Editing an antibody Fv against a Pseudomonas YebG family protein

The target is a YebG family protein from Pseudomonas, possibly a single domain of it, with this sequence: MAVEVLYRSSRDPECLMTNKADAEAHDRMLEVGENLATVFRHVLPSMSEENAETLGIFLSKRRSELVAAIKKDPSAILDLIKSDEAPGGSVVHLASAS

The site spans a helical face and loops toward either end of the target. The binder is an antibody Fv with a heavy chain (HC) and a light chain (LC), and it starts as: VH: EVKLLESGPGLVQPSQTLSLTCTVSGFFVDFYQVSWVRQPPGKGLEWIAAINSYGKELYNSALKSRLSINRDTSKSQVFLKMNSLQTEDTAIYFCTRPSLFINRTYWGPGTMVTVSS VL: DIQMTQSPPSLSASLGDKVTITCQASQDISNYLAWYQQKPGKAPRQLIRYASSLSLGTPSRFSGSGSGRDFSFSISNVASEDIASYYCLQYYLLLTFGAGTKLEIK

Predicted complex (target, then binder):
Amino acid sequence: MAVEVLYRSSRDPECLMTNKADAEAHDRMLEVGENLATVFRHVLPSMSEENAETLGIFLSKRRSELVAAIKKDPSAILDLIKSDEAPGGSVVHLASAS
Amino acid sequence: EVKLLESGPGLVQPSQTLSLTCTVSGFFVDFYQVSWVRQPPGKGLEWIAAINSYGKELYNSALKSRLSINRDTSKSQVFLKMNSLQTEDTAIYFCTRPSLFINRTYWGPGTMVTVSS
Amino acid sequence: DIQMTQSPPSLSASLGDKVTITCQASQDISNYLAWYQQKPGKAPRQLIRYASSLSLGTPSRFSGSGSGRDFSFSISNVASEDIASYYCLQYYLLLTFGAGTKLEIK
């Protein structure tokens, strides 16, 4: 009989993981994302809660890349959106001007 | 706007394999756990499977030997397969997404699957 | 897997009554319990999570309590729109619904 240890993410309790560090990283990601979503809706009160959550999680997952781009090369901020990932809605990709 | 929509075959025969698709929009499918829940006519809800945001597959232990869940993030779809169908597998099948920061869950309208010869 | 014993299987109430539904888990599940409402022909709707936290849009006449193994759900001032089936869901380890409680208004 094999024993499996599962780790619970407290901010996403249905999300069970086999690695404690991954569960802790998921919780930290969600904390950052929720704080970002709060900032977005403070600045834009008409932003839907769903859009704020999506943006918060999107940026939180990419926060290291964002920080590096802000510090070093502002054009690299656009690299966050060059993947083929889309949320199943209309997203208009701007062509590079330079 | 967050939406989930189930699609499936409607009528299938015993011993065949059920294939269901949940197509989602308004969210990244790999940001959330997505579950399948079924409800036989006139009966209660039964959770059957989930795939979490990191791709881990979770199954109801009573059904696990017959189930397979996977997803295609580029198509915003979650798939459920159930083999060796019996008449007891007749149910409405729902896909659902849990809450995170927003204390709201989302459910599809469900798709009816009838297992009958 | 974790078993959830929900009672009663059905209830009949008058408008304005208070009703209480219970769920018991086969093991300690902390407060990882939700309550769902399902009206006929509709998908379920989460009313409560973490045993007592109201989900978005849940009227304040709904309440939940408990932790560990024993949980209660109450509707105060029952209204005609509360005609539904109600389910508990544990999400401590995998997911398990209770058998449900059908509420009718007499």
């Amino acid at each position: 009989m094999a024993v499996e240890v599962l780790y619970r993410s407290s901010r996403d309790p249905e999300c069970l993981m086999t690695n404690k560090a991954d569960a802790e990283a998921h919780d930290r990601m969600l904390e950052v994302g929720e704080n970002l979503a709060t900032v977005f809706r403070h600045v834009l009160p008409s932003m839907s809660e769903e859009n704020a959550e999506t943006l918060g999680i999107f940026l939180s997952k990419r926060r290291s890349e964002l920080v590096a781009a802000i510090k070093k090369d502002p054009s690299a901020i656009l690299d966050l959106i060059k993947s083929d990932e889309a949320p199943g809605g209309s997203v208009v990709h701007l062509a590079s001007a330079s | 706007e967050v939406k989930l929509l189930e699609s499936g075959p409607g009528l299938v025969q015993p011993s065949q394999t059920l294939s269901l698709t949940c197509t989602v929009s308004g969210f990244f499918v790999d940001f959330y756990q997505v579950s399948w829940v079924r409800q036989p006519p006139g009966k209660g809800l039964e959770w059957i499977a989930a795939i979490n945001s990191y791709g881990k597959e979770l199954y109801n232990s009573a059904l696990k030997s017959r189930l397979s869940i996977n997803r295609d993030t580029s198509k915003s779809q979650v798939f459920l397969k159930m083999n060796s169908l019996q008449t007891e597998d007749t149910a409405i099948y729902f896909c659902t997404r849990p809450s995170l920061f927003i204390n709201r869950t989302y459910w599809g309208p469900g798709t009816m699957v009838t297992v009958s010869s | 897997d974790i078993q959830m014993t929900q009672s009663p299987p059905s209830l009949s109430a008058s408008l304005g009554d208070k009703v209480t539904i219970t769920c018991q888990a086969s093991q300690d599940i902390s407060n990882y319990l939700a309550w769902y409402q399902q009206k006929p022909g509709k998908a379920p709707r989460q009313l409560i999570r973490y045993a007592s936290s109201l989900s978005l849009g849940t009227p304040s006449r709904f309440s939940g309590s408990g932790s560990g193994r024993d949980f209660s759900f109450s509707i105060s001032n029952v209204a005609s729109e509360d005609i539904a089936s109600y389910y508990c869901l544990q999400y401590y380890l995998l997911l398990t619904f209770g058998a449900g409680t059908k509420l009718e208004i007499k």

Numbering runs sequentially along each chain. Binder residues carry HC or LC, and unprefixed residues belong to the target. The site's early loop includes Arg8, Asp12, Pro13 and Glu14, its helices present Leu30, Glu53, Ile57, Phe58, Lys61 and Arg62, and its late loop runs from Asp84 to Gly89. All structures and binding changes here are computed, with nothing measured at the bench.

The first variant makes the edit HC Q33R, replacing a glutamine that rests against Glu14 and hydrogen-bonds to it. Predicted binding is stronger, and this becomes the best design so far. The arginine forms salt bridges with Asp12 and Glu14, although HC Asn52 loses its contacts with Cys15 and Leu16. A long, positive side chain probably suits these neighboring acids better than a neutral amide.

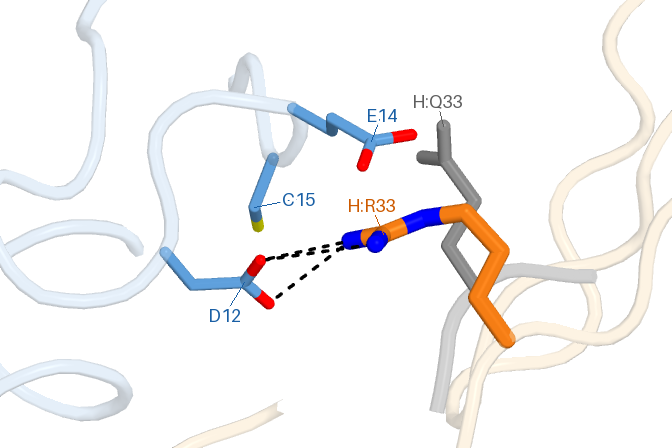
HC Q33R is shown near Asp12, Glu14 and Cys15, with the old side chain gray, the new one orange and target residues blue. Here and below, any dashes link polar atoms that lie close in one sampled model; a bond that most other predictions lack is treated as absent in the text.

Next, LC Y50I replaces a CDR-L2 tyrosine that lies against Pro13. Predicted binding is about the same, so the edit is not kept. The isoleucine makes no lasting contact, which suggests that this ring's packing is dispensable.

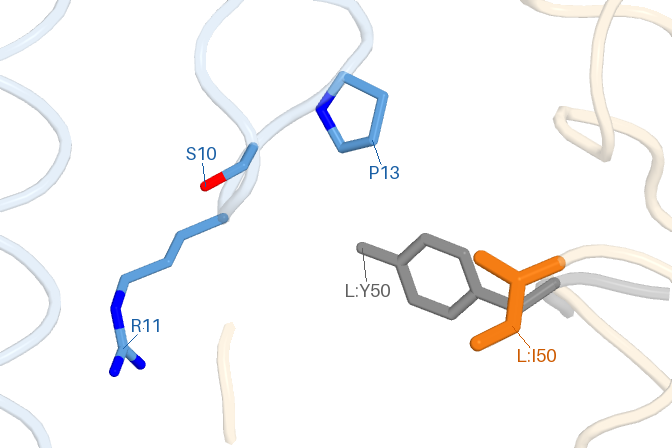
LC Y50I is shown with Ser10, Arg11 and Pro13.

In CDR-H3, HC I102K changes an isoleucine that touches Glu49, Glu50 and Glu53, with a backbone hydrogen bond to Glu53. There is little change in predicted binding, and isoleucine stays. The lysine only grazes Glu34, Glu49 and Glu53, while HC Arg104 loses its salt bridge to Glu49. Placing a positive charge near acids does not ensure that it pairs with them.

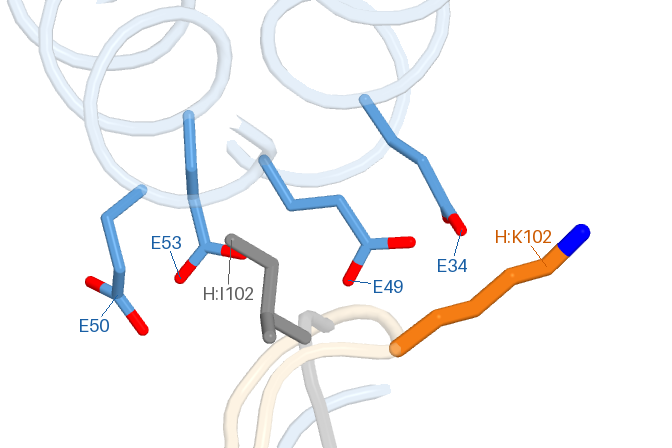
HC I102K is shown with Glu34, Glu49, Glu50 and Glu53.

LC L95K alters a CDR-L3 leucine that just brushes Glu14. This variant has stronger predicted binding and becomes the best design so far. The lysine lies along Glu14 and forms a salt bridge with it, the likely source of the gain. Elsewhere, the HC Leu100 backbone gains a hydrogen bond to Glu53.

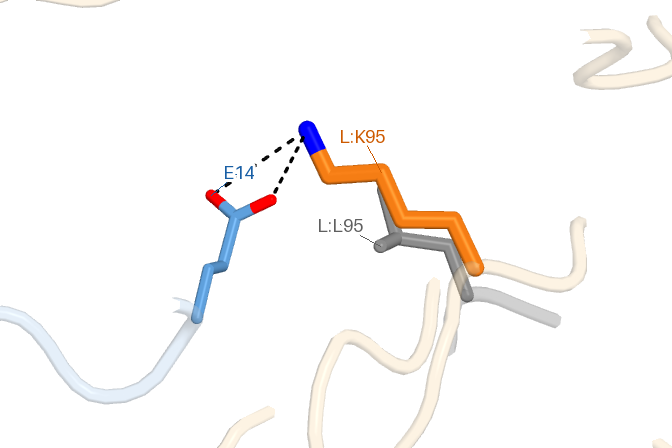
LC L95K is shown beside Glu14.

HC F28I removes a CDR-H1 ring that contacts Thr54, Phe58, Glu85, Ala86 and Pro87. Predicted binding holds roughly level, and the edit is set aside. The isoleucine retains only Thr54, and nearby backbone bonds to Gly88 disappear. The salt bridge from HC Arg104 to Glu49 returns and may compensate, or the ring may matter less than its broad footprint suggests.

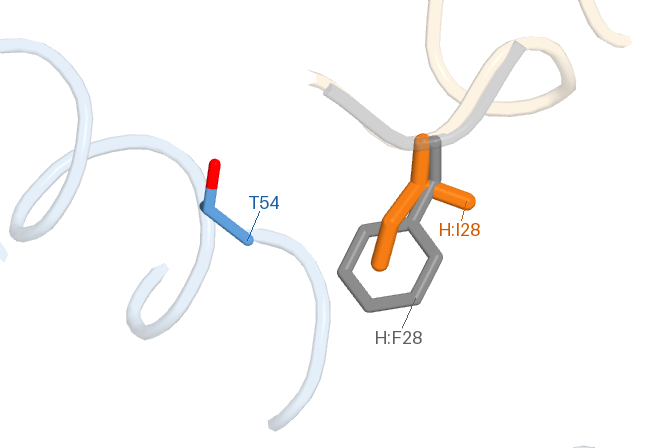
HC F28I is shown near Thr54, with the old binder laid onto the new pose.

HC L100P changes a CDR-H3 leucine that sits against Leu30, Glu53 and Ile57 and bonds to Glu53 through its backbone. The edit leaves predicted binding much as it was and is not adopted. Proline, which has no backbone NH to donate, loses that bond but still touches Leu30 and Glu53. A compact nonpolar residue seems sufficient here.

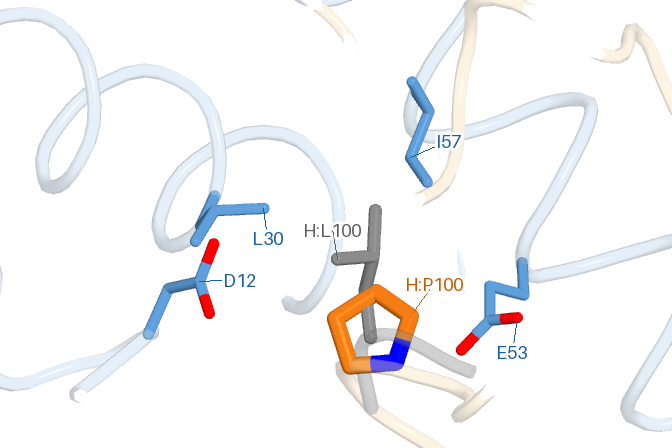
HC L100P is shown with Asp12, Leu30, Glu53 and Ile57.

The next variant combines HC F28Y, HC R97V, HC S99D and LC Y32F. Beforehand, HC Phe28 spans the helix and late loop, HC Arg97 forms salt bridges with Glu50 and Glu53, HC Ser99 skims those acids, and LC Tyr32 contacts Arg8 and Pro13. Predicted binding is far weaker, and the variant is dropped. Its placement on the target is too uncertain to read contacts from. Removing a positive charge and adding a negative one beside the glutamates is a plausible cause, but no edit is isolated.

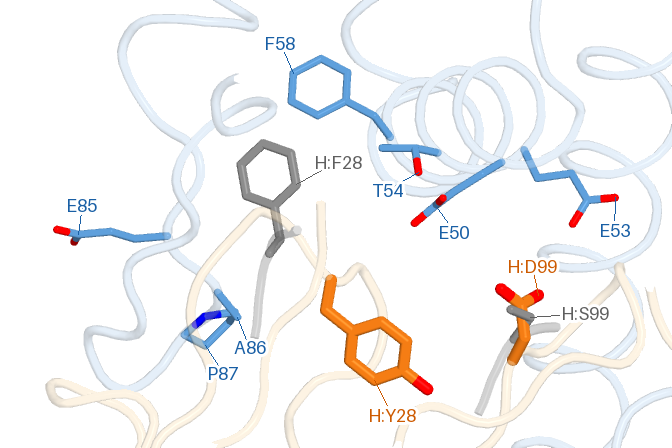
HC F28Y and HC S99D are shown with Glu50, Glu53, Thr54, Phe58 and Glu85 to Pro87.

LC L93N replaces a CDR-L3 leucine in marginal contact with Leu16. Predicted binding hardly moves, so leucine remains. The asparagine's contact is just as faint, probably leaving its polarity little to act on.

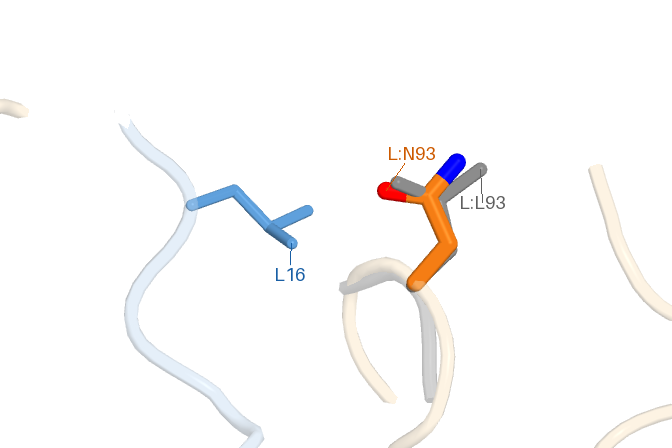
LC L93N is shown beside Leu16.

Another variant joins HC F28L, HC L100I, LC Y50S and LC Y92I. The old HC residues contact the Phe58 and late-loop region and the Leu30 and Ile57 patch, respectively, while the tyrosines touch Pro13 and Arg8. The result is weaker predicted binding, and none is kept. HC Ile100 preserves most contacts, but HC Leu28 scarcely reaches Thr54, LC Ser50 loses contact, and LC Ile92 keeps only its backbone bond to Arg8. Losing several aromatic rings at once may add up to a real cost.

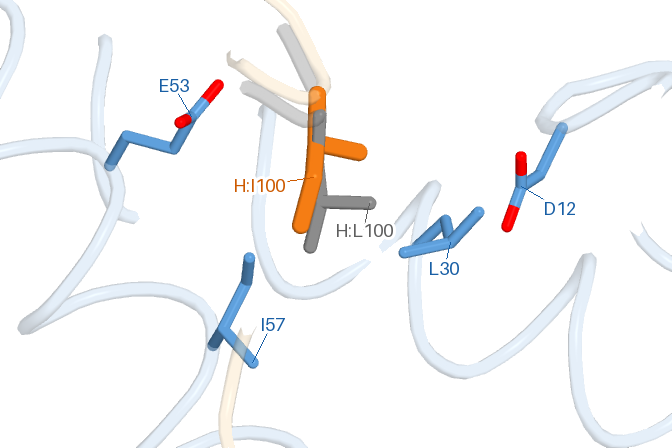
HC L100I is shown with Asp12, Leu30, Glu53 and Ile57.

HC F31D, HC K56M, HC L100P and HC T105D then come together. In CDR-H1, HC Phe31 lies against Ile57, Phe58 and Lys61. HC Lys56 brushes Leu16, HC Leu100 touches Leu30, Glu53 and Ile57, and HC Thr105 has no stable contact. Predicted binding is stronger, and all four edits enter the best design so far. HC Asp31 still touches Ile57 and Lys61 and adds a salt bridge to Arg62. HC Pro100 rests on Leu30 and Ile57, HC Met56 stays marginal, and HC Asp105 finds no partner. The new charge pair is an appealing explanation, though this variant cannot assign credit.

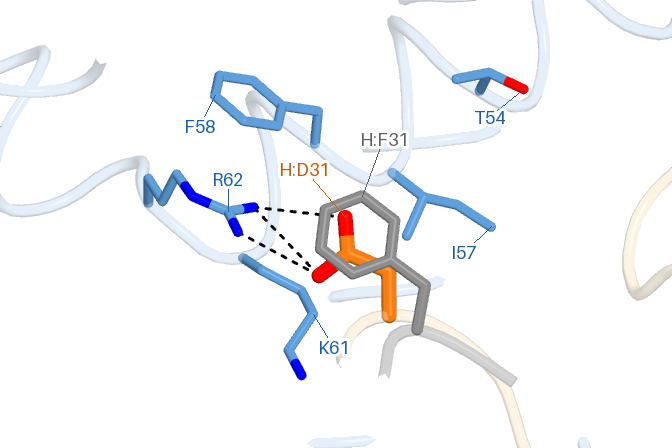
HC F31D is shown with Thr54, Ile57, Phe58, Lys61 and Arg62.

HC R33L exchanges the arginine paired with Asp12 and Glu14 for leucine. Predicted binding becomes far weaker, so arginine stays. The leucine hardly reaches Glu14 and the salt bridges vanish, probably leaving the acids beside a side chain that offers neither charge nor hydrogen bonds.

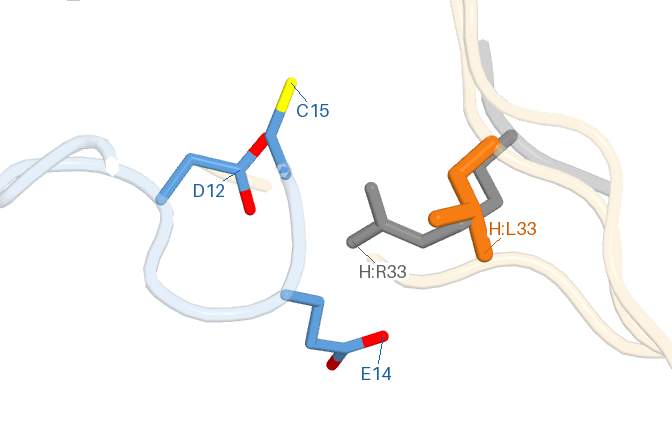
HC R33L is shown with Asp12, Glu14 and Cys15.

LC Y32F, now alone, removes the hydroxyl from the CDR-L1 ring that contacts Arg8 and Pro13. Predicted binding is essentially unchanged, and tyrosine is retained. Phenylalanine makes the same contacts, so the hydroxyl appears unnecessary. This hints that the HC edits drove the loss in the earlier combination containing LC Y32F.

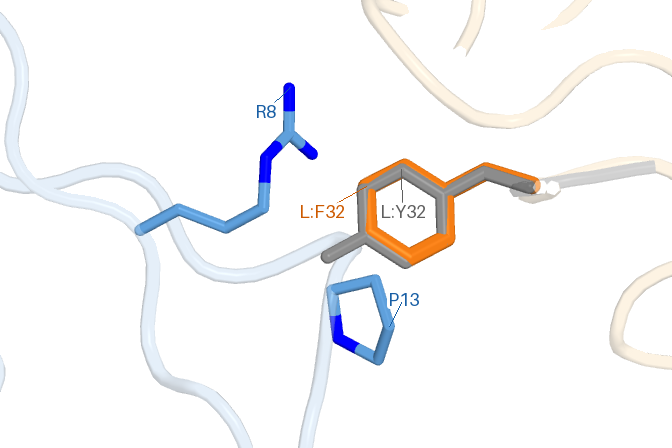
LC Y32F is shown with Arg8 and Pro13.

HC R33Q puts the starting glutamine in place of the arginine that bridges Asp12 and Glu14. Weaker predicted binding follows, and the edit is discarded. Glutamine offers only a hydrogen bond to Glu14. The order of arginine, then glutamine, then leucine suggests that hydrogen bonding helps here and positive charge helps more.

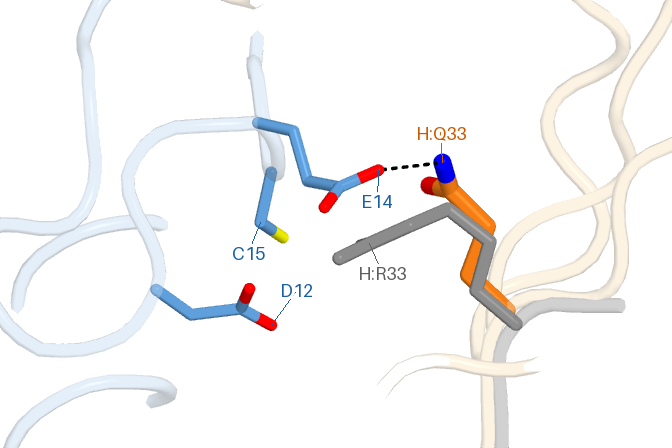
HC R33Q is shown with Asp12, Glu14 and Cys15.

HC F27W enlarges a CDR-H1 ring that lightly touches Thr54, Pro87 and Gly88. Predicted binding stays similar, and the edit is not carried forward. Tryptophan has no persistent target contact and nearby hydrogen bonds reshuffle, so the extra bulk apparently goes unused.

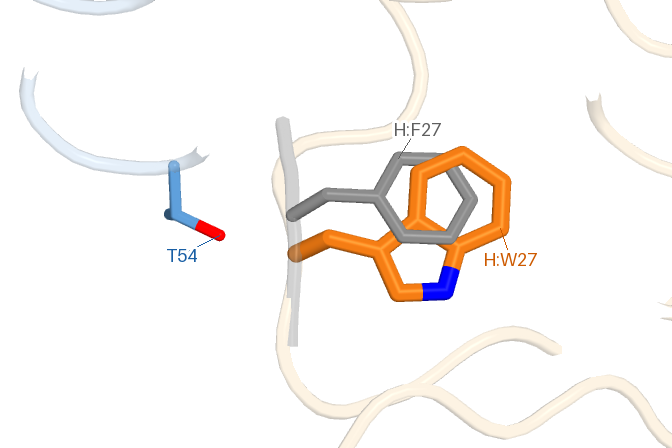
HC F27W is shown near Thr54.

HC D31Y replaces the aspartate that touches Ile57 and Lys61 and pairs with Arg62. Predicted binding is weaker, and aspartate remains. Tyrosine adds packing against Phe58 but makes only a hydrogen bond to Arg62, and neighboring backbone bonds to Thr54 and Lys61 are lost. This single edit supports the idea that an acid suits this basic patch better than a ring.

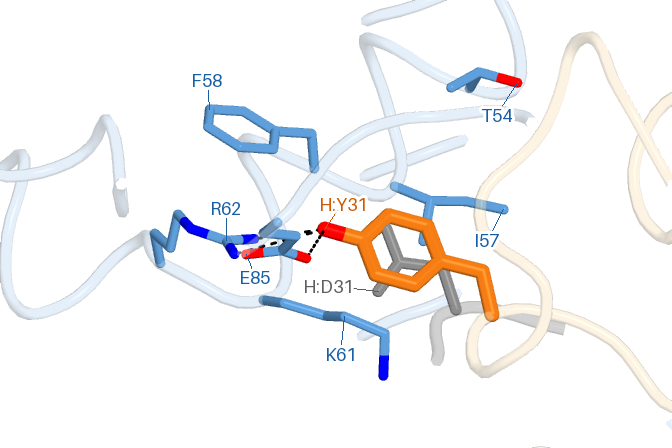
HC D31Y is shown with Thr54, Ile57, Phe58, Lys61, Arg62 and Glu85.

LC Y50R puts arginine where tyrosine leans on Pro13. No clear shift in predicted binding results, so tyrosine stays. The arginine keeps that contact and hydrogen-bonds to the Ser10 backbone, but forms no salt bridge. As with isoleucine, the position seems tolerant.

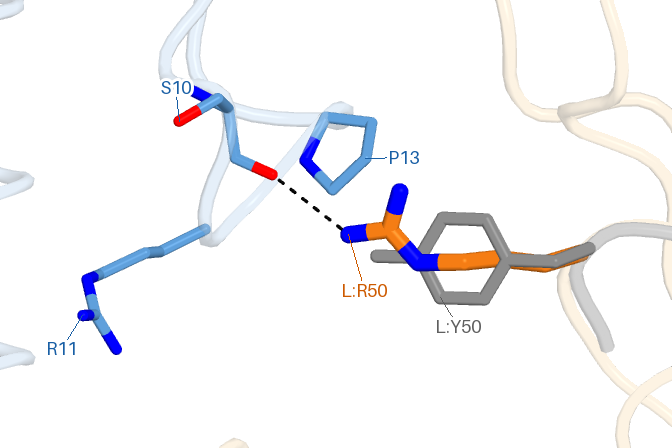
LC Y50R is shown with Ser10, Arg11 and Pro13.

A further variant carries HC S99Y, HC P100L, HC F101Y and LC K95H. HC Ser99 hydrogen-bonds to Glu53, HC Pro100 touches Leu30 and Ile57, and LC Lys95 pairs with Glu14. HC Phe101 nestles among Leu30, Gly33, Glu34, Glu53 and Ile57, with a backbone bond to Glu53. Predicted binding is far weaker, and the set is rejected. HC Tyr101 trades that pocket for a hydrogen bond to Arg11, HC Tyr99 loses contact, and LC His95 keeps a hydrogen bond to Glu14 without the salt bridge. HC Leu100 packs as proline did. The pocket may accommodate a hydroxyl poorly, but the other losses could matter as much.

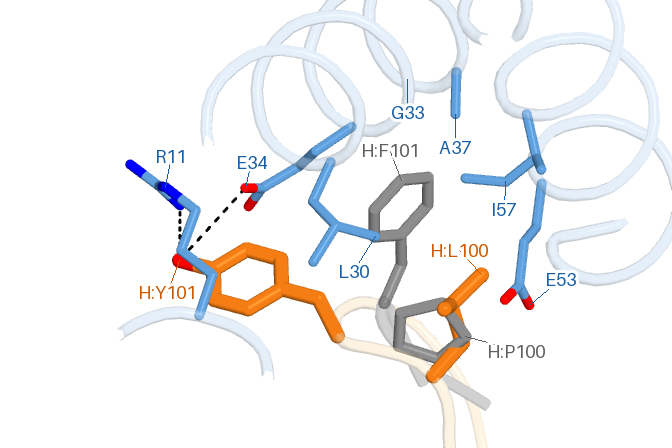
HC F101Y and HC P100L are shown with Arg11, Leu30, Gly33, Glu34, Ala37, Glu53 and Ile57.

HC F28P, HC D30N, HC D31F and LC K95L are also tried together. HC Phe28 contacts Phe58 and the late loop, and HC Asp30 bonds to Lys61 through its backbone while sitting near the like-charged Glu85. HC Asp31 and LC Lys95 pair with Arg62 and Glu14, respectively. This variant shows weaker predicted binding and is not kept. HC Pro28 touches only Thr54, HC Asn30 disengages, and HC Phe31 and LC Leu95 pack without salt bridges. Losing those charge pairs is a likely contributor, in line with the single edits at both positions.

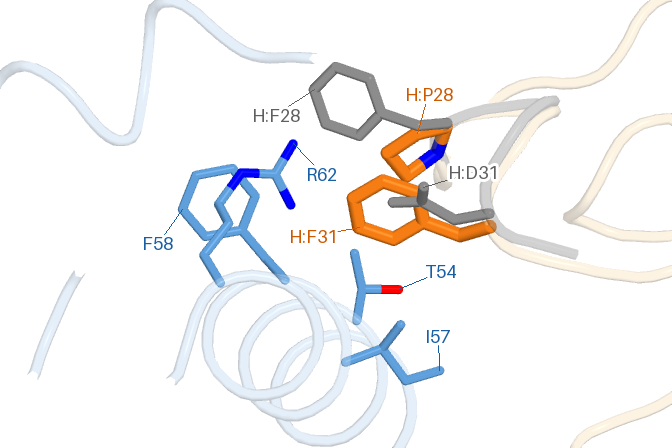
HC D31F and HC F28P are shown with Thr54, Ile57, Phe58 and Arg62, with the old binder laid onto the new pose.

The best design overall carries HC F31D, HC Q33R, HC K56M, HC L100P, HC T105D and LC L95K. Its predicted binding is far stronger than that of the starting design, and its interface is modelled with confidence. Its sequence is: VH: EVKLLESGPGLVQPSQTLSLTCTVSGFFVDDYRVSWVRQPPGKGLEWIAAINSYGMELYNSALKSRLSINRDTSKSQVFLKMNSLQTEDTAIYFCTRPSPFINRDYWGPGTMVTVSS VL: DIQMTQSPPSLSASLGDKVTITCQASQDISNYLAWYQQKPGKAPRQLIRYASSLSLGTPSRFSGSGSGRDFSFSISNVASEDIASYYCLQYYLLKTFGAGTKLEIK

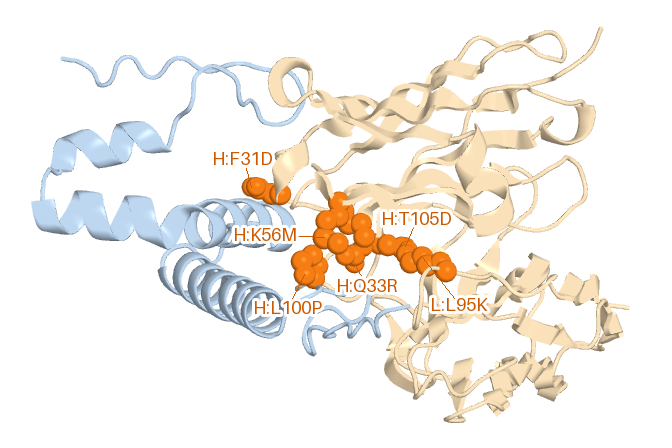
The whole final complex is shown with the target pale blue, the binder pale orange and side chains that differ from the start as orange spheres.

Against this target, the predictions favor charges placed where they can pair directly. The clearest preferences are arginine at HC 33 for Asp12 and Glu14, lysine at LC 95 for Glu14, and aspartate at HC 31 beside Lys61 and Arg62. On the helices, the favored design keeps HC Phe101 against Leu30 and Ile57, a nonpolar residue such as proline or leucine at HC 100, and HC Arg97 and HC Ser99 as partners for Glu53. Support for HC 97, 99 and 101 comes only from contacts and combined edits, so it is less certain.

The single edits at HC 27, 28 and 102 and LC 32, 50 and 93 make little predicted difference. The predictions argue against neutral replacements for the three paired charges, above all leucine at HC 33. More tentatively, they disfavor adding negative charge beside Glu50 and Glu53, disturbing the fit of HC Phe101, and stripping several aromatic contacts at once.